# Mutating a minibinder against a BppU N-terminal domain-containing protein

The binder covers an exposed strand edge, the hydrophobic side chains beside it and an acidic loop on its target, a BppU N-terminal domain-containing protein from Rhizobiaceae. Every structure and binding verdict here comes from computation, not experiment.

Target sequence: MFEARFEQVSNRADWVQPFEIVDDDTGETITDFTGVEVTIEVREQGSSYARLSASIDNGKITDLGNGVLEWQFPRSDMTGLCSGSYEIGVTIERDDLTTQYLIGIVPIVDGIVSI

Starting binder sequence: SSSRFYRVFLRALKERYGRVDVIRLLGPDSPTIFKLGDKVLVIKEVIISPSRIRLRYVVNGRSYVREFRVSSSAGFTDEDVRRIAEEIFREIAQ

Computed backbone of the complex, before any changes:
């Protein structure tokens, strides 16, 4: 059972997380995302419904260069989320294969500043 | 360097599990997440010193902090990393 616990995220702020994907054949960071799709989904625990979805296709995952990707959810996406623990999972489409797995739990907390 | 540790470690994982998906989160708490079939390993910290390697990691919902002796005065070897990987494989198999 996977039990990674992410740093808490405010439902009143943008969520911005840079990340890298490593090629398991070479051991090097993937830097060319031609033909590669990455999707990050955030769901209530036990739900099949994604409350947040970021992908290269939908523009919420961006390529910052040198193999650094960044998922981003603007505050407007975040304000609809009640506080609680959410599941975060990854789908990677590469070389005609699609894999999906849960990678952790992210605590979403209420922001104390009105916007 | 931690880059060489991860490269050798990933090779050991791939030999054992076949396909390994790897994601690094960047930032002050920069875990490396390995998908190993139906299991997930999270390495939260690797501290490399001249005499030992300290790992903080999560497998099967349990957190571990372990130190491993380096076998050479010139720094860690590929054999050291493969030995560490074997220890973790046994914990994954539990």
């Amino acid at each position: 059972m996977f039990e990674a616990r992410f740093e808490q995220v405010s439902n009143r702020a943008d969520w911005v997380q840079p990340f890298e994907i490593v090629d398991d054949d070479t051991g090097e960071t993937i830097t060319d995302f031609t033909g590669v799709e990455v999707t990050i989904e955030v769901r209530e625990q036990g739900s099949s419904y994604a409350r947040l979805s970021a992908s290269i296709d939908n523009g919420k995952i961006t390529d910052l260069g040198n193999g650094v990707l960044e998922w981003q959810f603007p505050r407007s996406d975040m304000t609809g989320l009640c506080s609680g623990s959410y599941e975060i999972g990854v789908t990677i489409e590469r070389d005609d294969l699609t894999t999906q797995y849960l990678i952790g739990i992210v605590p979403i907390v209420d922001g104390i500043v009105s916007i | 360097s931690s880059s060489r540790f991860y490269r050798v470690f990933l090779r050991a994982l791939k030999e054992r599990y076949g396909r390994v998906d790897v994601i690094r989160l960047l930032g002050p708490d920069s875990p490396t997440i390995f998908k190993l079939g139906d299991k997930v390993l999270v390495i939260k910290e690797v501290i490399i010193s001249p005499s030992r390697i300290r790992l903080r990691y999560v497998v099967n919902g349990r957190s571990y902090v372990r130190e491993f002796r380096v076998s050479s005065s010139a720094g860690f070897t590929d054999e050291d990393v493969r030995r560490i990987a074997e220890e973790i494989f046994r914990e994954i198999a539990q």

The binder's first strand pairs with the target around E20 and V22, while its first helix meets target D24 and D25. Each mutant is made from, and compared with, the best design so far, called the incumbent.

## 1. D29N

Binder loop residue D29 sits near the similarly charged target E7. What does D29N do?

It is predicted to be advantageous, and the mutant becomes the incumbent. N29 only grazes E7, so the benefit probably comes from removing repulsion.

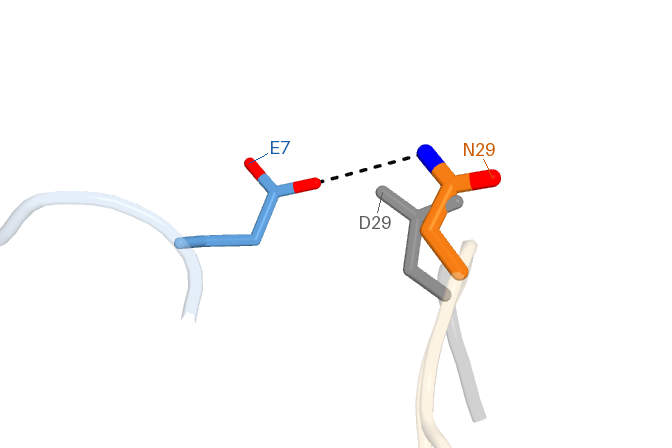
D29N near target E7, with the old side chain gray, the new one orange and target residues blue. The close-ups each come from a single predicted structure, whose polar contacts are dashed; the description keeps to bonds found in a majority of the models.

## 2. K14R, N29D, K35N, S51G

Binder K14, in the first helix, forms salt bridges with target D24 and D25. N29 grazes target E7, K35 rests on target Y101, and S51 has no lasting contact. How do K14R, N29D, K35N and S51G fare together?

The set is predicted to be damaging. R14 keeps the salt bridges and N35 still meets Y101, but D29 puts negative charge back beside E7. That repulsion plausibly contributes, though no mutation is isolated.

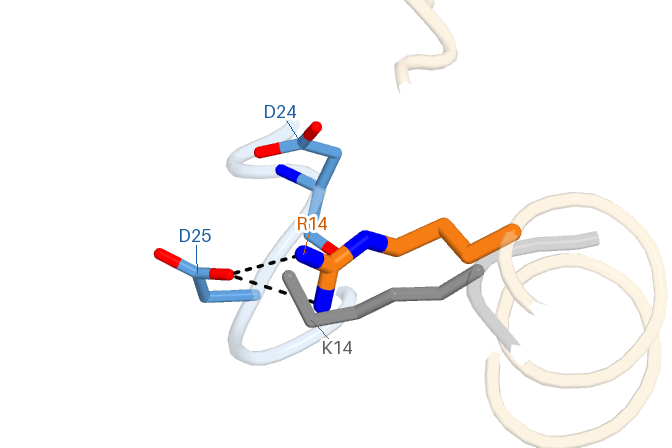
K14R with target D24 and D25.

## 3. K14R

What if K14R alone replaces the lysine that pairs with target D24 and D25?

The prediction is that it is severely damaging. R14 keeps the D25 salt bridge but trades the one with D24 for a backbone hydrogen bond. Arginine's broader tip may suit this loop less well, but the contacts do not explain why the previous mutant suffers less.

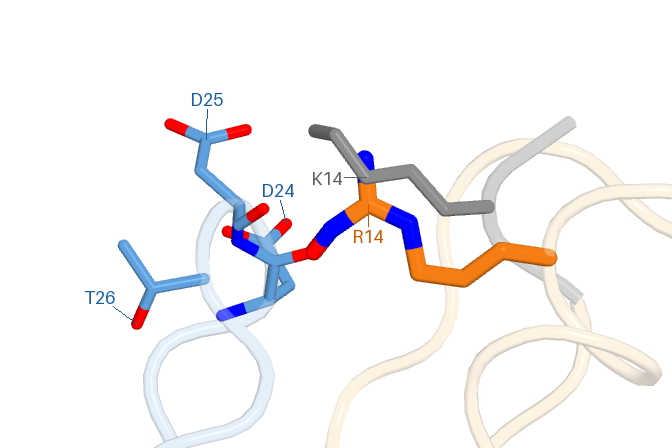
K14R with target D24, D25 and T26.

## 4. L10M, D21E, R24K, N29H

Binder L10 leans on target D24, D21 touches target T99 and Y101, R24 pairs with target E20, and N29 grazes target E7. What follows from L10M, D21E, R24K and N29H?

These conservative-looking mutations are predicted to be severely damaging. K24 preserves the E20 pairing, but M10 only brushes the target, E21 lacks the hydrogen bond to T99, and binder K14 loses its D24 salt bridge. A looser helix is one possible cause.

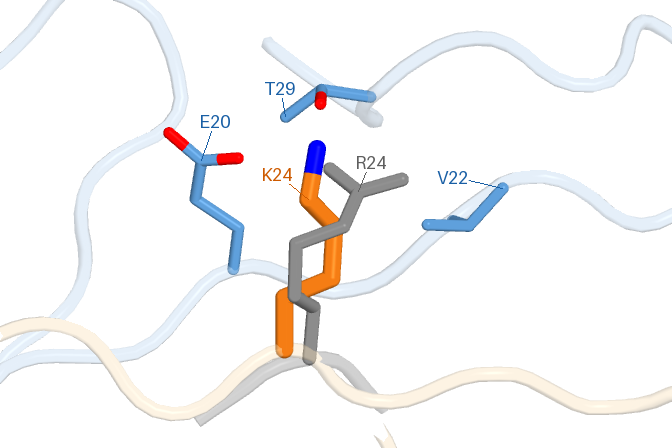
R24K with target E20, V22 and T29.

## 5. L10I

Binder L10 lies against target D24 from the first helix. How does its isomer perform in L10I?

Isoleucine is predicted to be advantageous, giving a new incumbent. I10 still meets D24, and binder R7 now reaches target G27. Branching nearer the backbone may seat the helix better against the loop.

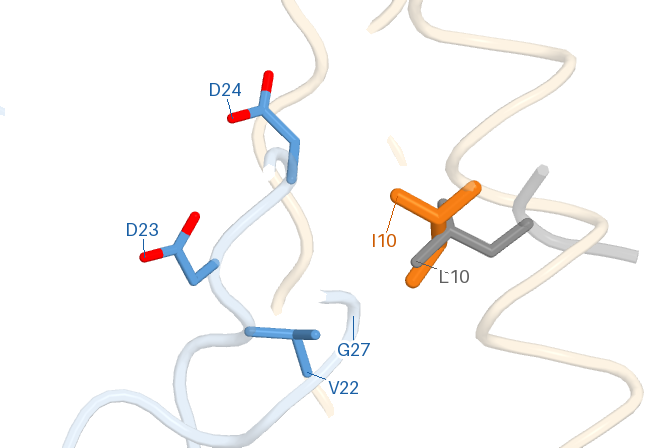
L10I with target V22, D23, D24 and G27.

## 6. I33F

Binder I33, in the second strand, touches target I103. What does an aromatic ring do in I33F?

It is predicted to be tolerated, leaving the incumbent in place. F33 adds contacts with target A4 and F6, so there seems to be room, but no evident reward for filling it.

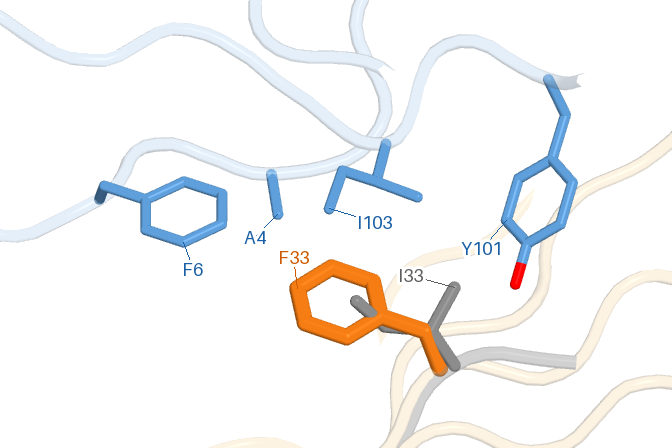
I33F with target A4, F6, Y101 and I103.

## 7. K14R, V20H, D21P, V40I

Binder K14 pairs with target D24 and D25, and V20 hydrogen-bonds to D24 through its backbone. D21 meets target I92 and T99, and V40 meets target E3 and Y101. What is the effect of K14R, V20H, D21P and V40I?

Together they are predicted to be severely damaging. The salt bridges and backbone bond survive, P21 rests on Y101, and I40 meets target F2, E3 and I103. K14R is a suspect, given its result alone.

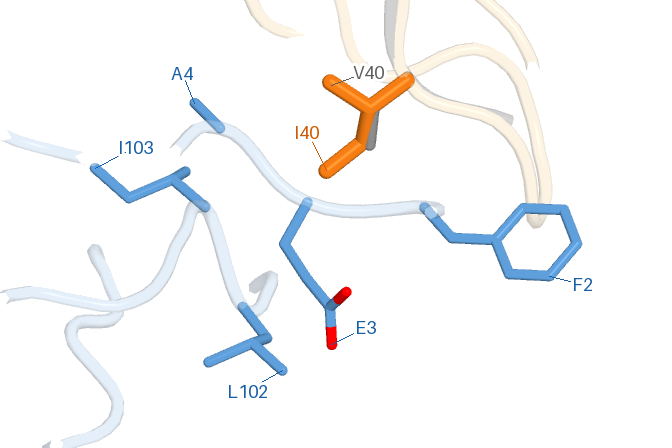
V40I with target F2, E3, A4, L102 and I103, the old binder laid onto the new pose.

## 8. R24E

Binder R24 makes a backbone hydrogen bond and a salt bridge with target E20, and hydrogen-bonds to target T29. What happens with R24E?

Reversing the charge is predicted to be damaging. The backbone pairing holds, but the side-chain bonds go and E24 faces another acid in E20. Attraction has probably become repulsion.

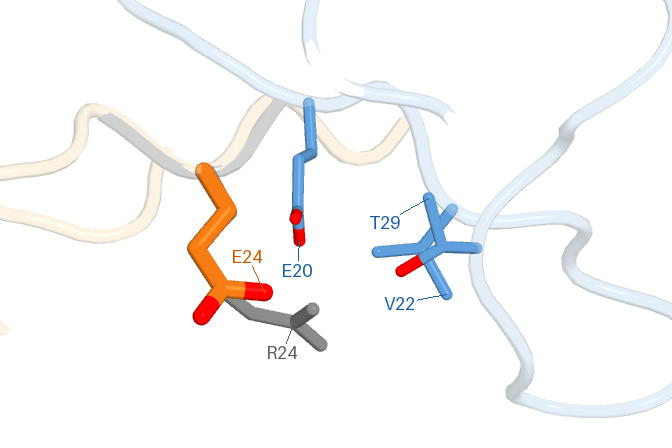
R24E with target E20, V22 and T29.

## 9. I23F, L25Y, K35Y, V58S

On the first strand, binder I23 contacts target F19, V90 and I92, and L25 contacts target F6 and W71. K35 meets target Y101, and V58 skims target E3. How do I23F, L25Y, K35Y and V58S compare?

The mutant is predicted to be severely damaging. F23 reaches target W71 and L102, Y25 leaves W71 and hydrogen-bonds to target Q17, Y35 shifts to target L102 and I103, and S58 loses touch. The bulkier rings may unsettle a hydrophobic patch suited to aliphatic side chains.

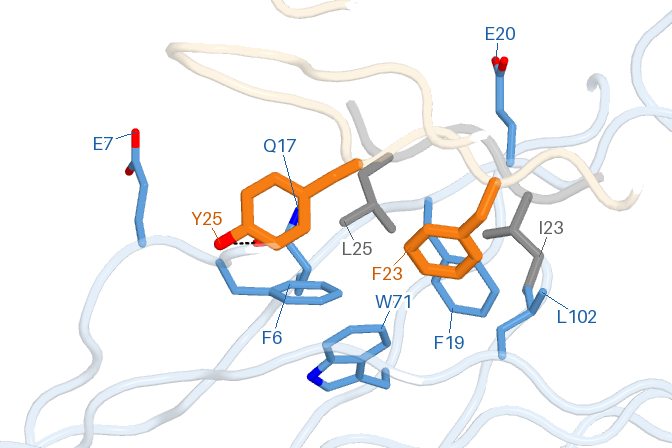
I23F and L25Y with target F6, Q17, F19, W71 and L102.

## 10. V58R

Binder V58, in the fourth strand, skims target E3. What does V58R change?

It is predicted to be tolerated, and the incumbent stays. R58 forms a salt bridge with E3, but at the interface's rim, competition from water may cancel the gain.

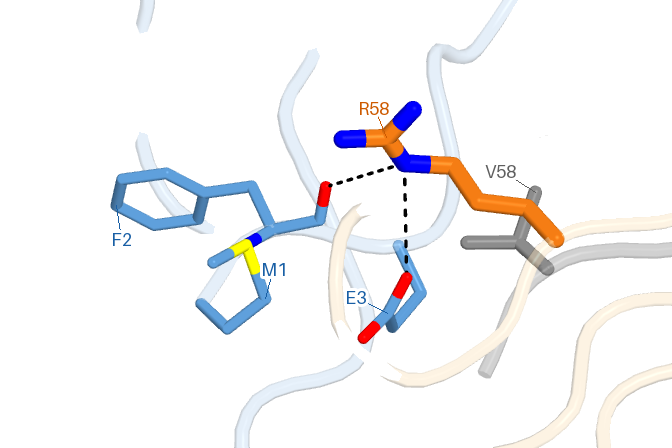
V58R with target M1, F2 and E3.

## 11. R19Q, N29Y, V40S, G61Y

Binder R19 meets target R94 and L97, N29 grazes target E7, V40 touches target E3 and Y101, and G61 skims E3. What comes of R19Q, N29Y, V40S and G61Y?

The combination is predicted to be damaging. Y29 rests on E7 and Y61 on target M1 and F2, while Q19 and S40 give up their predecessors' contacts. New contacts at the edge apparently fail to repay those losses.

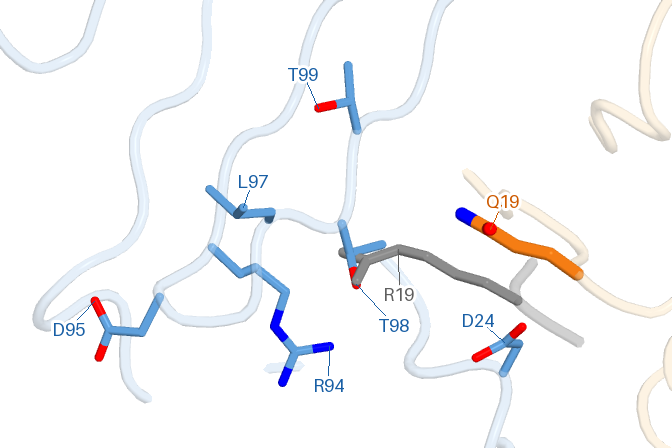
R19Q with target D24, R94, L97 and T99.

## 12. R7K, F9L, D21P, V40I

In the first helix, binder R7 touches target G27 and F9 has no lasting contact. D21 meets target I92 and T99, and V40 meets target E3 and Y101. How do R7K, F9L, D21P and V40I fare?

This group is predicted to be advantageous and becomes the incumbent. K7 adds a salt bridge with target E28, P21 lies against T99 and Y101, and I40 makes only light contact. The new charge pair or a stiffer loop may help, though neither is isolated. Binder K14 loses its D24 salt bridge, so that bond seems dispensable.

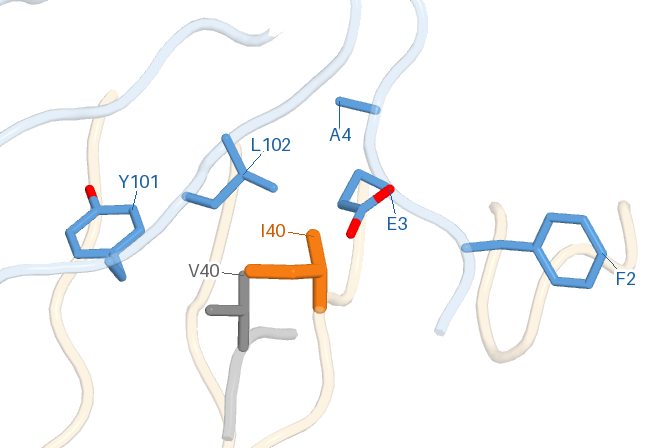
V40I with target F2, E3, A4, Y101 and L102.

## 13. V20N

Binder loop residue V20 hydrogen-bonds to target D24 through its backbone. Does the side chain matter in V20N?

Asparagine is predicted to be damaging. The backbone bond remains, but binder I23 loses contact with target F19. Valine may help position the adjoining strand.

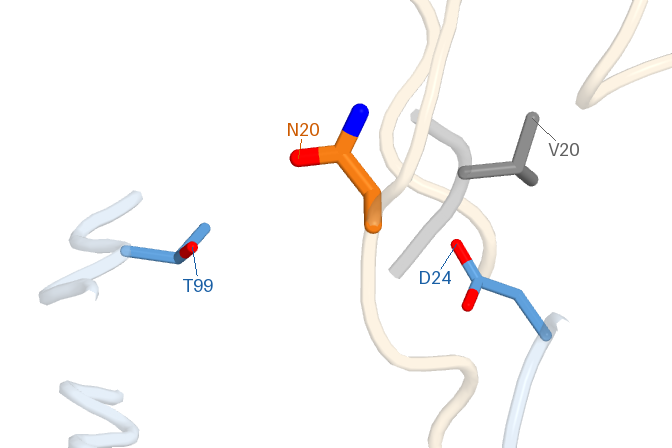
V20N with target D24 and T99.

## 14. D78E

Binder D78, in the second helix, has no lasting target contact. What does D78E do?

The longer acid is predicted to be tolerated and is not kept. E78 also stays off the target, and small contact gains elsewhere bring no evident benefit.

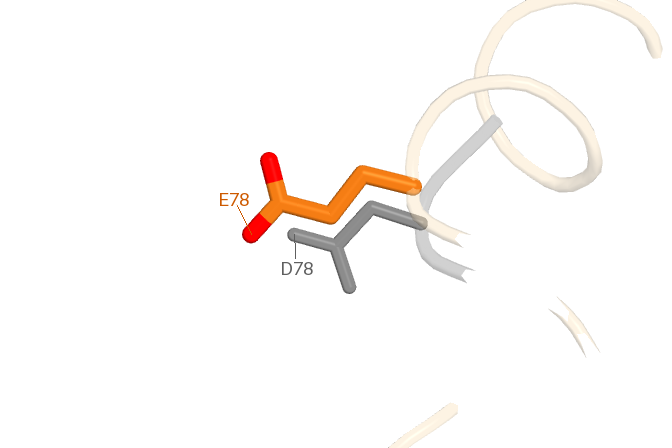
D78E, with no target residue close enough to draw.

## 15. F76M

Binder F76 occupies a loop outside the interface. How does F76M fare?

Methionine is predicted to be tolerated, and the incumbent stands. M76 likewise makes no stable contact, which probably explains the tie.

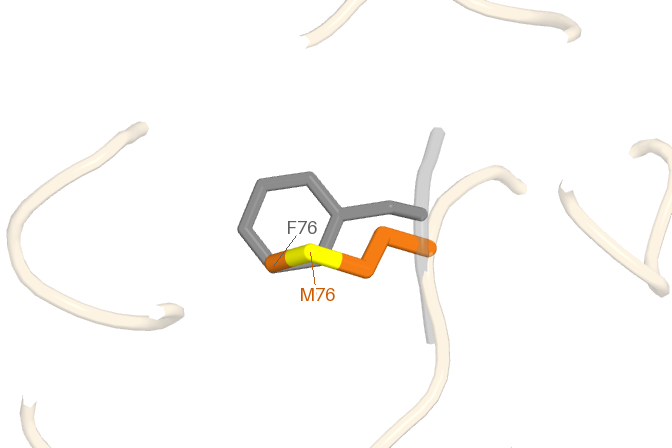
F76M, with no target residue close enough to draw.

## 16. K14E, L26F, N60T, G61I

Binder K14 pairs with target D25. L26 hydrogen-bonds through its backbone to target Q17 and P18 and nestles against target F19, E20 and V68, while N60 and G61 brush target F2. What results from K14E, L26F, N60T and G61I?

Prediction marks the set as severely damaging. F26 keeps leucine's contacts, but E14 loses the salt bridge, and binder I10 and V20 let go of target D24. An acid facing the acidic loop is the likeliest cause.

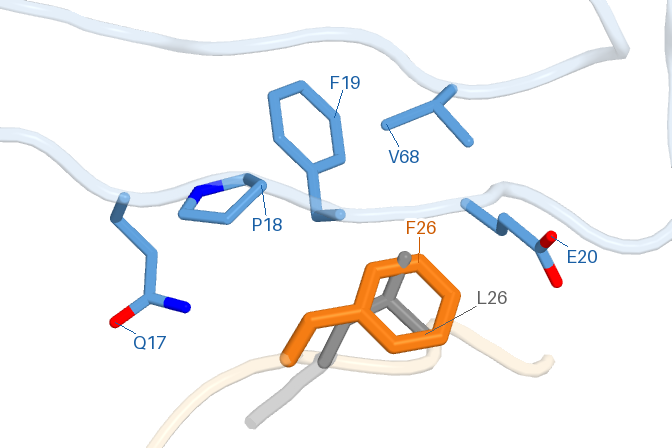
L26F with target Q17, P18, F19, E20 and V68.

## 17. I84V

Binder I84, in the second helix, makes no stable target contact. What about I84V?

Trimming the side chain is predicted to be tolerated, and is not carried forward. V84 also lies outside the interface, presumably too far away to matter.

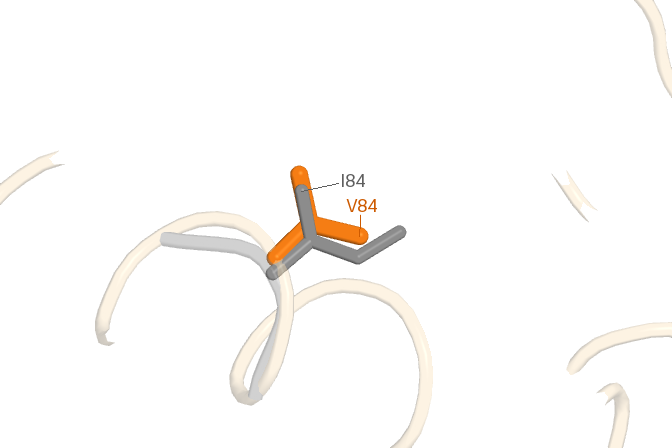
I84V, with no target residue close enough to draw.

## 18. R19G, P21R, L25E, L26F

Binder R19 now forms salt bridges with target D24 and D25, and P21 meets target T99 and Y101. L25 touches target F6, Q17 and W71, and L26 covers target P18 to E20. What do R19G, P21R, L25E and L26F do?

They are predicted to be severely damaging. The binder cannot be placed reliably, so its contacts are unknown. Putting a charge into the hydrophobic patch and removing R19's salt bridges are both plausible causes.

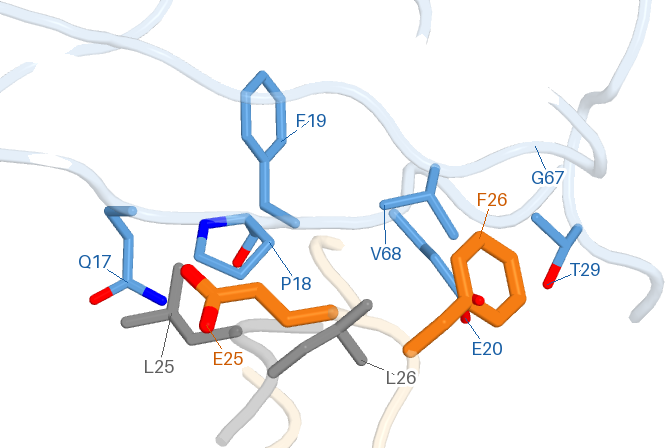
L26F and L25E with target Q17, P18, F19, E20 and V68, the mutant laid onto the earlier design's pose.

## 19. S49T

Binder S49, in the third strand, has no lasting target contact. What does S49T change?

The added methyl group is predicted to be tolerated, and the incumbent remains. T49 also stays clear of the target, so little effect is expected.

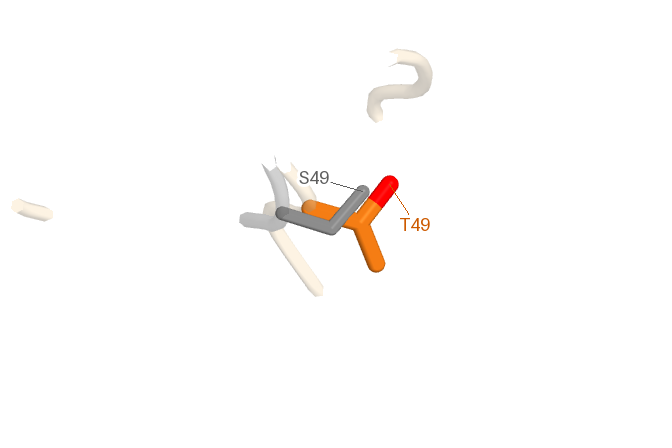
S49T, with no target residue close enough to draw.

## What the target wants

The best design is mutant 12, carrying R7K, F9L, L10I, D21P, D29N and V40I. It is predicted to be far better than the start, with a confidently modelled interface.

Final binder sequence: SSSRFYKVLIRALKERYGRVPVIRLLGPNSPTIFKLGDKILVIKEVIISPSRIRLRYVVNGRSYVREFRVSSSAGFTDEDVRRIAEEIFREIAQ

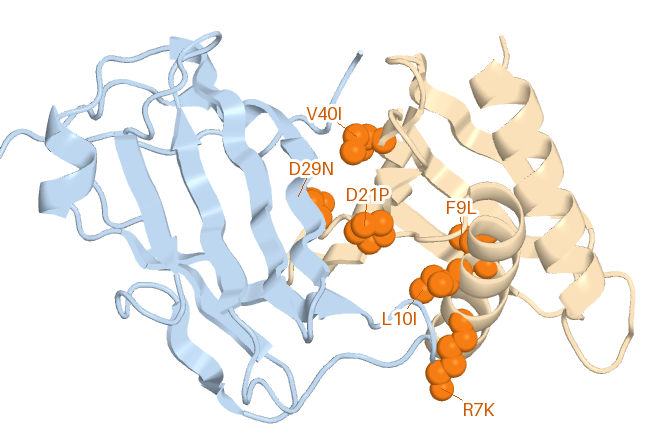
The final complex, with the target pale blue, the binder pale orange and side chains that differ from the start as orange spheres.

The predictions favor a binder whose V22, R24 and L26 pair through their backbones with target V22, E20 and P18. Aliphatic side chains at binder positions 23, 25 and 26 cover the hydrophobic surface of target F6, F19, V68, W71 and V90, although the evidence against replacing them comes only from combined mutations.

Around that strand, the predictions favor positive binder residues facing target acids: K7 by E28, K14 by D25, R19 by D24 and D25, and R24 by E20. Isoleucine suits binder position 10, valine suits 20, and neutral asparagine suits 29, while proline at 21 is part of the best combination.

They disfavor acids facing target E7, E20 or the D24–D25 loop, arginine at binder position 14 and asparagine at 20. Extra contacts at the rim and conservative swaps outside the interface bring no predicted gain by themselves.